# Mutating a nanobody against a Sutterellaceae endonuclease

The target is an endonuclease from Sutterellaceae, possibly a single domain of it. All structures and changes in binding here come from computation, not measurement.

Target sequence: MSIYLNIELPYPNRILFPNGRAHWRARAKSAKAYRAAGFFYTSQAIGRGPKPKIPEEGKVGVRLTFYPPDHRSRDEDNQLAAMKSALDGVADALGINDKKFHILEPIFKEEVVKGGKVVVTLDFLPRTSKKAA

Starting nanobody: EVQLVESGGGLVQPGGSLRLSCAASGFTFSDYDMSWVRQAPGKGLEWVSYIHDNGEFINYADSVKGRFTISRDNSKNTLYLQMNSLRAEDTASYYCARHGESPFDIDVWGQGTLVTVSS

The two are predicted to dock like this:
């Protein structure tokens, strides 16, 4: 049974990091682009098969694995914050509210990947329902 | 007043190429994300490709990836779709589409241009 979905996203644009002084219009445009990335890549990962069964109770687990684009030091909280718009797009593709997400402890790789990437792992197992019947 | 006008459709043999154009007017083209969407005869709508307003993000349906290329020229208010290695299943009316605030919102449609891929 397929109860996990992995989505490979581009690394977030620096403009989306909260510690920058980017113009608000440029930030808004980049956020819109990243939401589109979240939406389209998630839609493609679902493919033509049935949509994952969303738990009626509990939440969808979300693990973010960051592969940096270079060797520069980056604040972990800022990287996580930069993912907001992409996760909105993921939620859009699943047809759910982002309040259904439970963000698991993220993984920050030291391995540099050209351009960087973020792997989003969605866990659809019921998280609050564990019964021995 | 807001208009999207497609052109460049026609009859082509399998393996051939076509380039579609979409002329935009009545709005600030460079502020809007754009898509190509197609509809085969008797079928539903199928999204083909998406391009962000500044070109920062581009995406393709798996069925066309590697064969089609979306591009835009914001100075000419024009969206393009280069279609290579065409197949019979690419036969459809192709629509230029303007997105609203989210990637699933399309708020302006063109009238479409017919592409027929046949021997």
């Amino acid at each position: 049974m397929s109860i996990y979905l992995n989505i490979e996203l581009p690394y977030p644009n620096r403009i989306l990091f909260p510690n920058g002084r980017a113009h608000w219009r440029a930030r808004a445009k980049s956020a819109k682009a990243y939401r589109a990335a979240g939406f389209f890549y998630t839609s493609q990962a679902i493919g033509r098969g049935p949509k994952p069964k969303i738990p009626e109770e509990g939440k969808v687990g979300v693990r973010l694995t960051f592969y940096p684009p270079d060797h520069r030091s980056r604040d972990e909280d800022n990287q996580l914050a930069a993912m907001k718009s992409a996760l909105d797009g993921v939620a859009d593709a699943l047809g759910i509210n982002d309040k259904k997400f439970h963000i698991l402890e993220p993984i920050f790789k030291e391995e540099v990947v050209k351009g960087g990437k973020v792997v989003v792992t969605l866990d659809f197992l019921p998280r609050t329902s564990k019964k021995a019947a | 007043e807001v208009q999207l006008v497609e052109s460049g459709g026609g009859l082509v043999q399998p393996g051939g190429s076509l380039r579609l154009s979409c002329a935009a007017s009545g709005f600030t083209f460079s502020d809007y994300d754009m898509s190509w969407v197609r509809q085969a005869p008797g079928k539903g709508l199928e999204w083909v490709s998406y391009i962000h307003d500044n070109g920062e993000f581009i995406n393709y349906a798996d069925s066309v990836k590697g064969r089609f290329t979306i591009s835009r020229d914001n100075s000419k208010n024009t969206l393009y779709l280069q279609m290579n290695s065409l197949r019979a299943e690419d036969t459809a009316s192709y629509y230029c589409a303007r997105h609203g605030e989210s990637p699933f919102d399309i708020d302006v449609w063109g009238q479409g241009t017919l592409v027929t891929v046949s021997s």

Numbering runs sequentially along each chain, without an antibody scheme. The nanobody sits on a mostly helical surface. Its Trp47, Tyr50, Phe57 and Asn59 gather around target Phe40, while CDR3 residues Pro103 and Phe104 meet target Phe39. Binder Asp31 and Asp53 form salt bridges with target Lys29. Each variant is made from the parent, the best design so far.

## 1. D33G and D53H

The D33G/D53H variant's predicted interaction is far weaker than the parent's. In the parent, Asp33 grazes target Lys32 and Asp53 pairs with target Lys29. The variant has no reliable placement. Both acids near these lysines are gone, and glycine may loosen CDR1, but the effects cannot be separated.

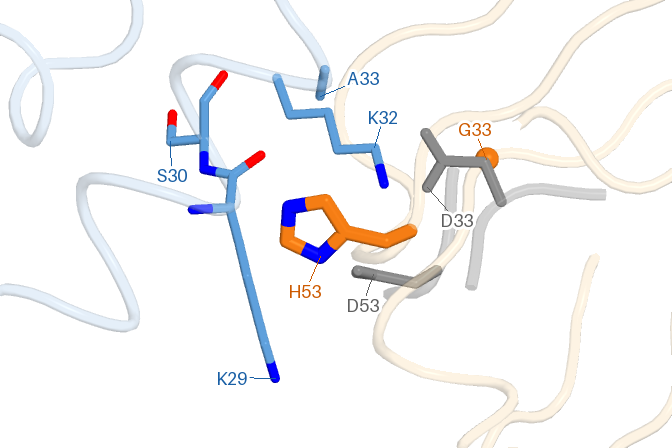
D33G and D53H near target Lys29 and Lys32, with old side chains gray, new ones orange and target residues blue. Only one of the repeated predictions is pictured each time, with dashes for its possible hydrogen bonds; the text follows the consensus of the predictions, so the two can differ.

## 2. Y50F and F57V

Predicted affinity falls sharply with Y50F and F57V. In the parent's CDR2, Tyr50 lies against target Ala36 and Phe40, and Phe57 covers these plus Ala37 and Tyr41. No dependable pose emerges. Valine may be too short to span that patch, although Tyr50 also loses its hydroxyl.

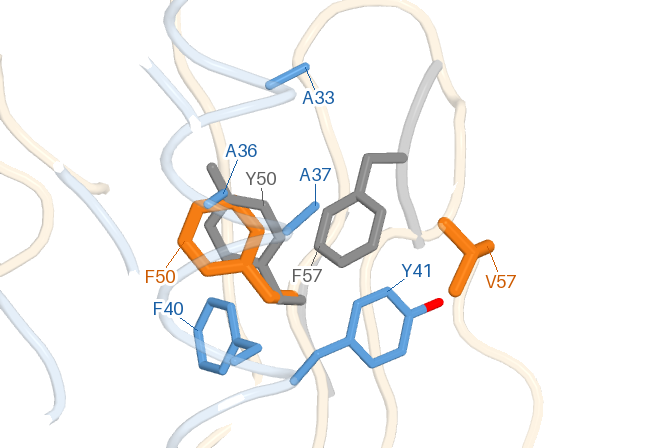
Y50F and F57V overlaid on the parent's pose, beside target Ala36, Phe40 and Tyr41.

## 3. D31V

Between the parent and the D31V variant, the parent is by far the better predicted binder. Valine removes the CDR1 charge that pairs with target Lys29, and the binding position becomes uncertain. That one contact may not explain so large a loss.

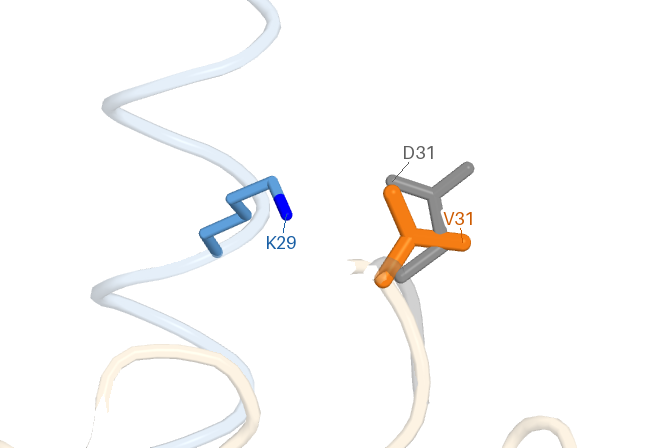
D31V overlaid on the parent's pose, beside target Lys29.

## 4. Y50S and N59A

With Y50S and N59A applied, binding is expected to weaken greatly. Both original CDR2 side chains touch target Phe40, and Asn59 also hydrogen-bonds to target Gln44. The variant cannot be placed with confidence. Shortening both plausibly uncovers the target's ring while giving up a polar contact.

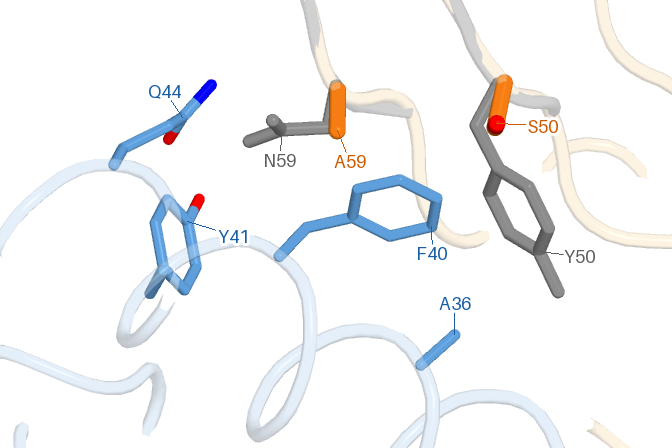
Y50S and N59A overlaid on the parent's pose, near target Ala36, Phe40 and Gln44.

## 5. P103F and F104A

For P103F with F104A, the prediction is improved binding. Binder Pro103 touches target Arg35, Ala36 and Phe39; Phe103 keeps these and adds Lys32 and Phe40. Binder Ala104 gives up steady contact with target Phe39 and Asp92, while binder Glu56 now meets target Ala33. A ring seems better placed at 103 than at 104, though neither mutation is tested alone. This variant becomes the parent.

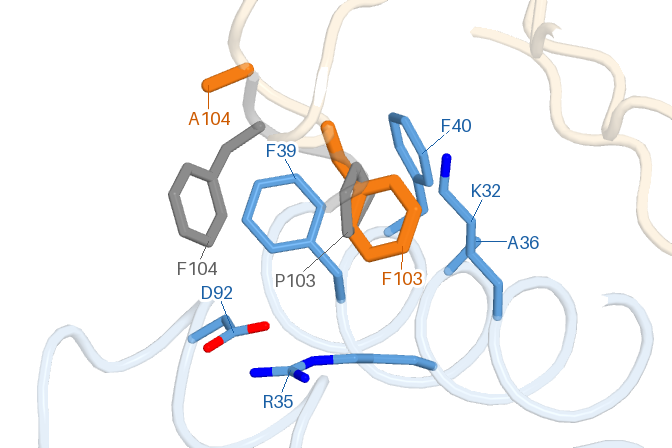
P103F and F104A with target Lys32, Arg35, Ala36, Phe39, Phe40 and Asp92.

## 6. N54D and F103L

The modelled interaction loses strength with N54D and F103L. In CDR2, Asp54 turns a glancing contact with target Lys29 into a salt bridge, but binder Leu103 reaches only target Ala36 and Phe39. The pose shifts: binder Tyr60 and Asp62 gain hydrogen bonds to target Tyr41 and Gln44, while binder His52 and Glu56 lose theirs to target Lys29 and Ser30. The gains apparently fail to offset the losses.

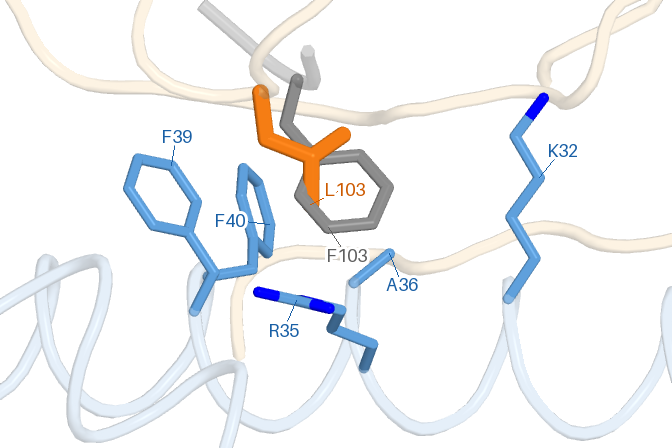
F103L with target Lys32, Arg35, Ala36, Phe39 and Phe40.

## 7. Y50M and F57I

Computed affinity drops steeply with Y50M and F57I. The parent's two rings cover target Ala33, Ala36, Ala37, Phe40 and Tyr41, whereas the variant finds no convincing pose. Both replacements are hydrophobic, suggesting that this patch also demands a particular shape.

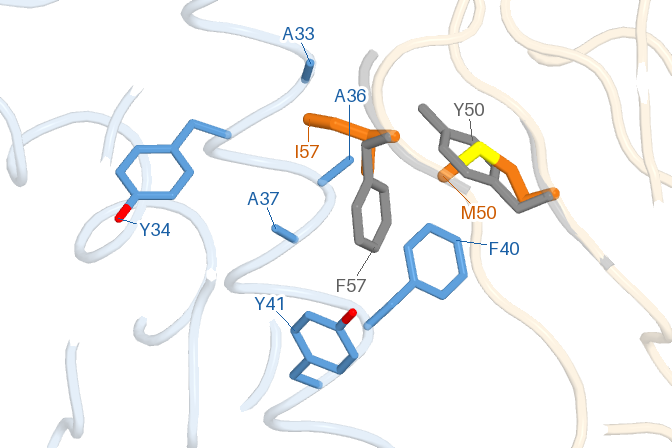
Y50M and F57I overlaid on the parent's pose, near target Ala36, Phe40 and Tyr41.

## 8. Y50F

Of the parent and the Y50F variant, the variant is predicted to bind better. Binder Phe50 keeps tyrosine's contacts with target Ala36 and Phe40, and binder Asp31 gains a salt bridge to target Arg25. Removing the hydroxyl may spare the cost of burying a polar group against nonpolar neighbours. This also points to F57V as the likely problem in variant 2. Y50F is carried forward.

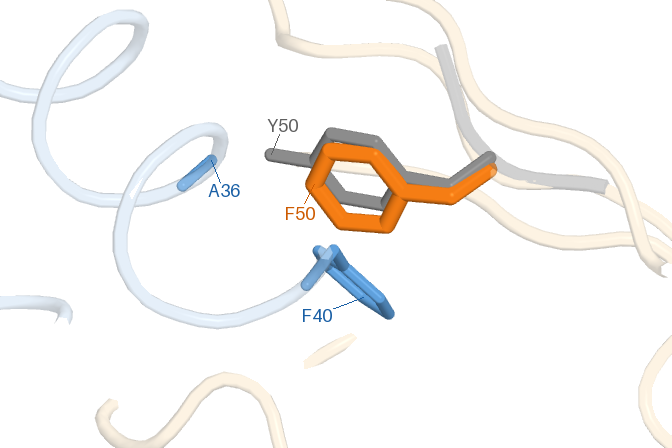
Y50F beside target Ala36 and Phe40.

## 9. F50Y and F57Y

Applying F50Y and F57Y is expected to weaken binding severely. Binder residue 50 keeps its partners, but Tyr57 leaves target Ala36, Ala37, Phe40 and Tyr41, lying against Asn13, Ser30 and Ala33 and hydrogen-bonding to that serine. The shifted nanobody gains other contacts with target Tyr41 but loses bonds to target Lys29 and Arg25. Beyond the reversal of Y50F, a hydroxyl at 57 probably suits the original nonpolar site poorly.

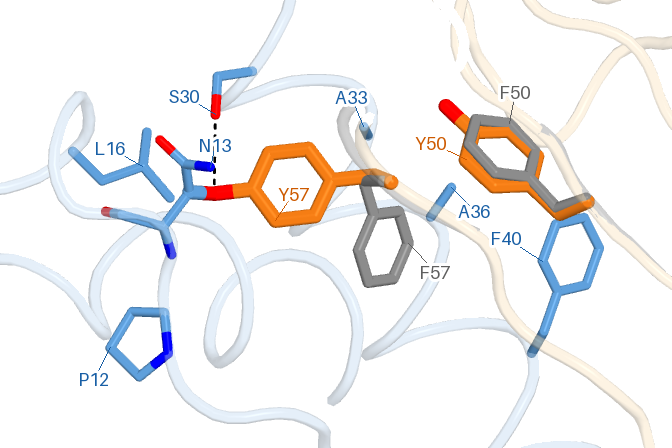
F50Y and F57Y, with the parent overlaid on the new pose, near target Asn13, Ser30, Ala33 and Phe40.

## 10. D53L and G55A

For D53L with G55A, the prediction is stronger binding than the parent's. In CDR2, Leu53 still rests against target Lys29, without the salt bridge, and residue 55 makes no lasting contact before or after. Binder Ser30 and Asp31 also lose their bonds to that lysine, and binder His52 leaves target Lys32.

These losses do not explain the gain. Leucine may suit lysine's hydrocarbon stem, or alanine may steady the loop. Both mutations are kept.

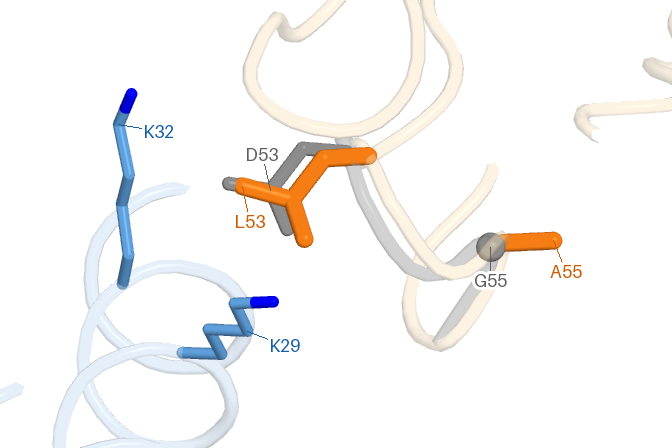
D53L and G55A with target Lys29 and Lys32.

## 11. E101D

The E101D variant keeps roughly the parent's predicted binding strength. Neither acid at this CDR3 position holds a target contact, which probably makes length unimportant. The parent stays.

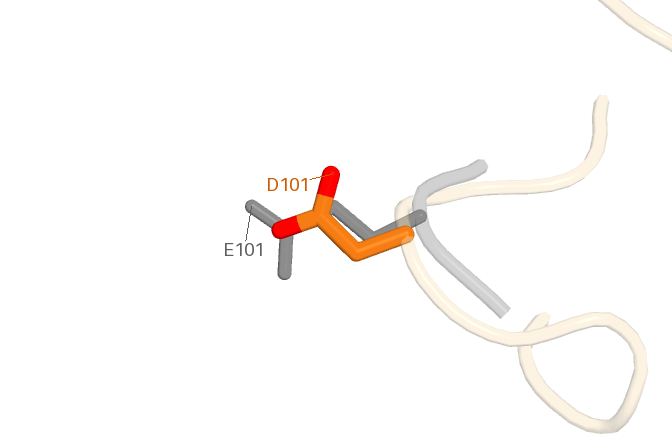
E101D, with no target residue close enough to draw.

## 12. A104P

Predicted affinity decreases greatly with A104P. Binder Pro104 meets target Phe39 more fully than alanine does, but neighbouring Phe103 loses target Lys32 and Arg35. Proline's restricted backbone may keep CDR3 from seating that ring properly.

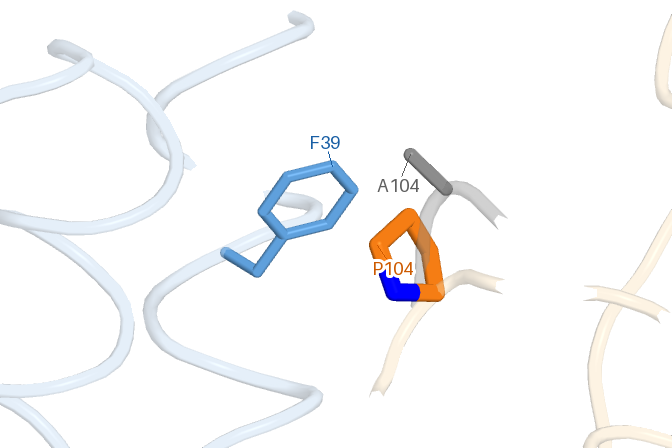
A104P beside target Phe39.

## 13. E101D and D105E

Neither the parent nor the E101D/D105E variant is clearly the better predicted binder. These CDR3 positions lack stable target contacts in both designs, and the swaps preserve charge, so the interface probably changes little. Neither mutation is kept.

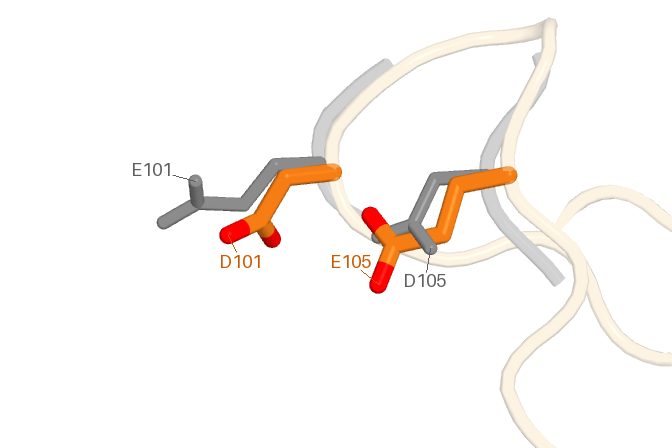
E101D and D105E, with no target residue close enough to draw.

## 14. F57V and F103E

With F57V and F103E, binding is expected to become much weaker. The parent's rings both touch target Ala36 and Phe40, and without them the pose is unresolved. Valine offers less surface, and glutamate may bury a charge despite target Lys32 and Arg35 nearby.

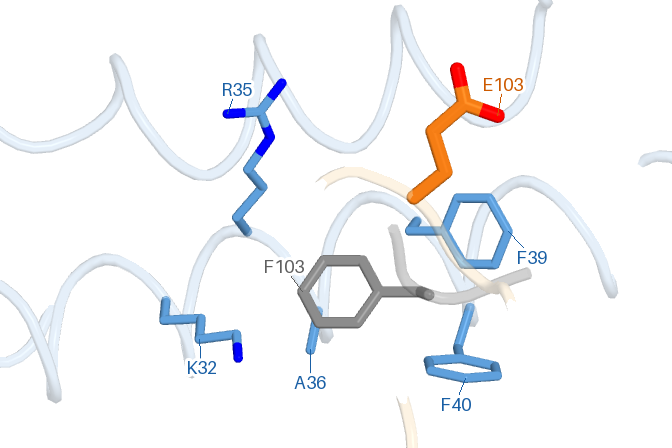
F103E overlaid on the parent's pose, near target Lys32, Arg35 and Phe39.

## 15. F57R

For F57R, the prediction is a large loss of binding. Binder Phe57 covers target Ala33, Ala36, Ala37, Phe40 and Tyr41; with arginine, no trustworthy pose remains. This single mutation isolates position 57, where a flexible, charged chain seems ill suited to methyl groups and aromatic rings.

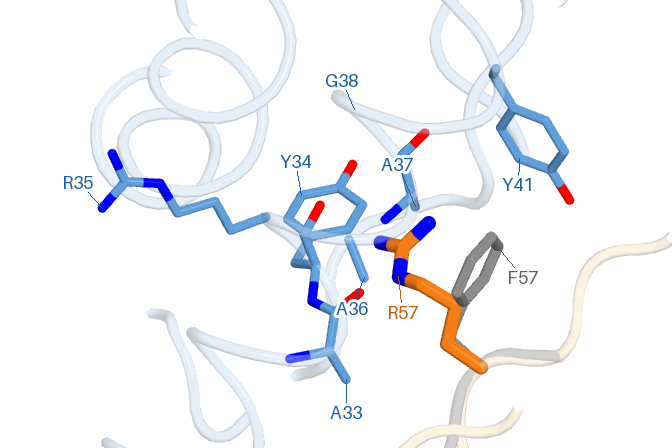
F57R overlaid on the parent's pose, near target Ala33, Ala36, Ala37 and Tyr41.

## 16. F57L and F103I

The modelled interaction loses much of its strength with F57L and F103I. The parent's rings span the target helix from Lys32 to Tyr41, while the variant has no settled placement. Smaller aliphatic chains probably cannot match those flat surfaces, though each mutation's share is unknown.

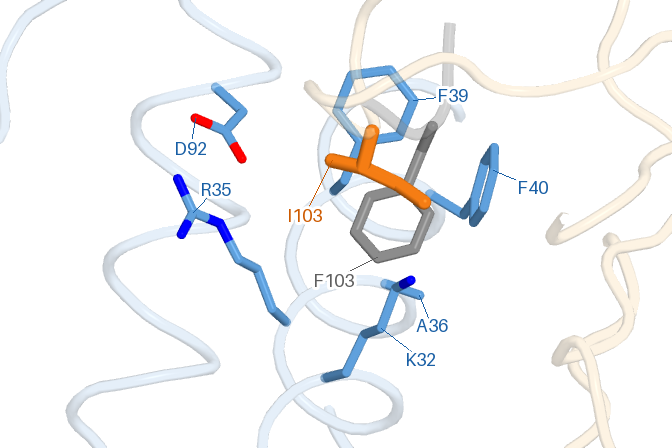
F103I with target Lys32, Arg35, Ala36, Phe39 and Phe40.

## 17. F50W and F57P

Computed affinity is far lower with F50W and F57P. Both parent residues touch target Ala36 and Phe40, and the variant's contacts cannot be assigned reliably. Tryptophan may crowd the site, while proline removes an aromatic ring and may distort CDR2.

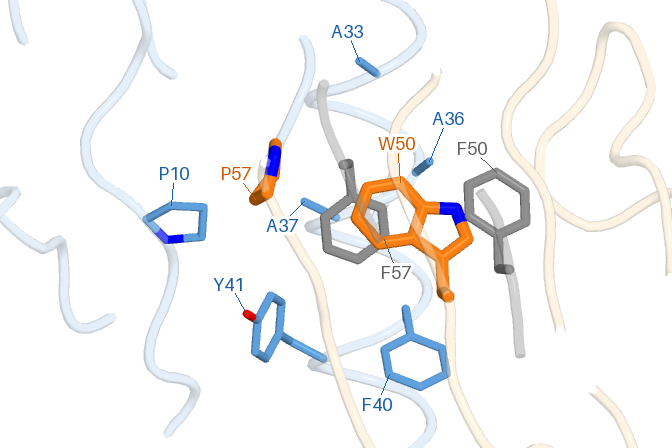
F50W and F57P with target Ala36, Ala37, Phe40 and Tyr41.

## 18. F50S and A104K

Against the F50S/A104K variant, the parent is much the better predicted binder. Its Phe50 rests on target Ala36 and Phe40, and its Ala104 brushes target Phe39. The variant yields no clear pose. Lost packing at 50, a new charge at 104, or both could be responsible.

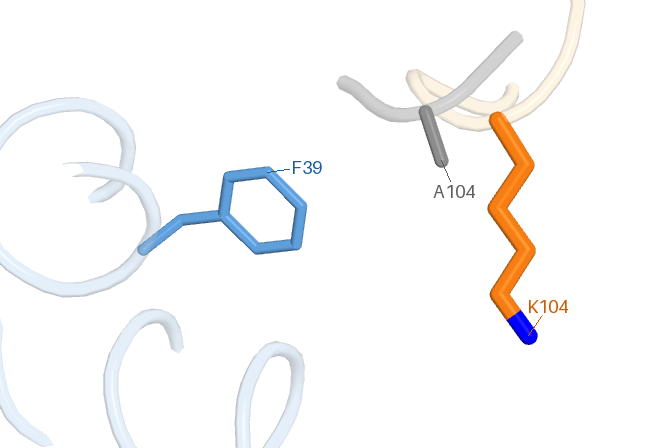
A104K overlaid on the parent's pose, beside target Phe39.

## The final design and what the target favors

The best design is variant 10, carrying Y50F, D53L, G55A, P103F and F104A. It is predicted to bind far better than the start, with a confidently modelled interface.

Final sequence: EVQLVESGGGLVQPGGSLRLSCAASGFTFSDYDMSWVRQAPGKGLEWVSFIHLNAEFINYADSVKGRFTISRDNSKNTLYLQMNSLRAEDTASYYCARHGESFADIDVWGQGTLVTVSS

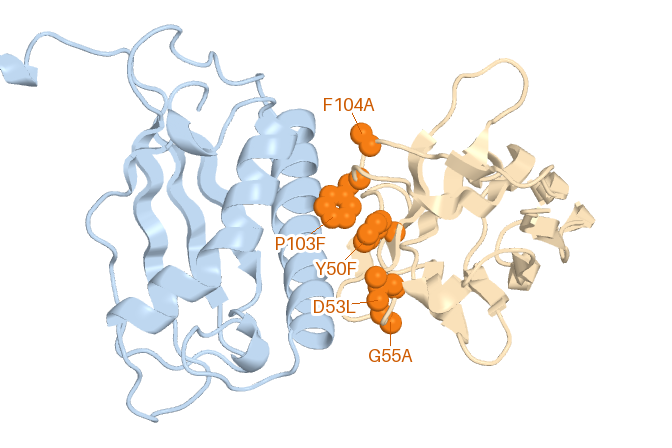
The whole final complex, with the target pale blue, the binder pale orange and side chains that differ from the start as orange spheres.

The predictions favor phenylalanines at binder positions 50, 57 and 103, converging on target Ala36 and Phe40, with framework Trp47 alongside. The target's small alanines probably let these rings lie close to the helix. Phenylalanine outperforms tyrosine at 50, and every variant replacing Phe57 or Phe103 is predicted to bind worse, although only F57R does so without a second mutation.

Polar contacts surround this core in the model. Binder Asp33 and Asp62 pair with target Lys32 and Arg48. Binder His52 hydrogen-bonds to the backbone of target Lys29, and binder Glu56 to target Asn13 and Ser30. Target Gln44 bonds to binder Asn59 and the Tyr60 backbone.

The predictions also favor keeping binder Asp31, combining Leu53 with Ala55, and placing alanine at 104 beside Phe103, while positions 101 and 105 tolerate swaps between acids. They disfavor small, aliphatic or charged replacements for the core rings, a hydroxyl at 50 or 57, proline at 104, and trading aromatic coverage for a peripheral salt bridge.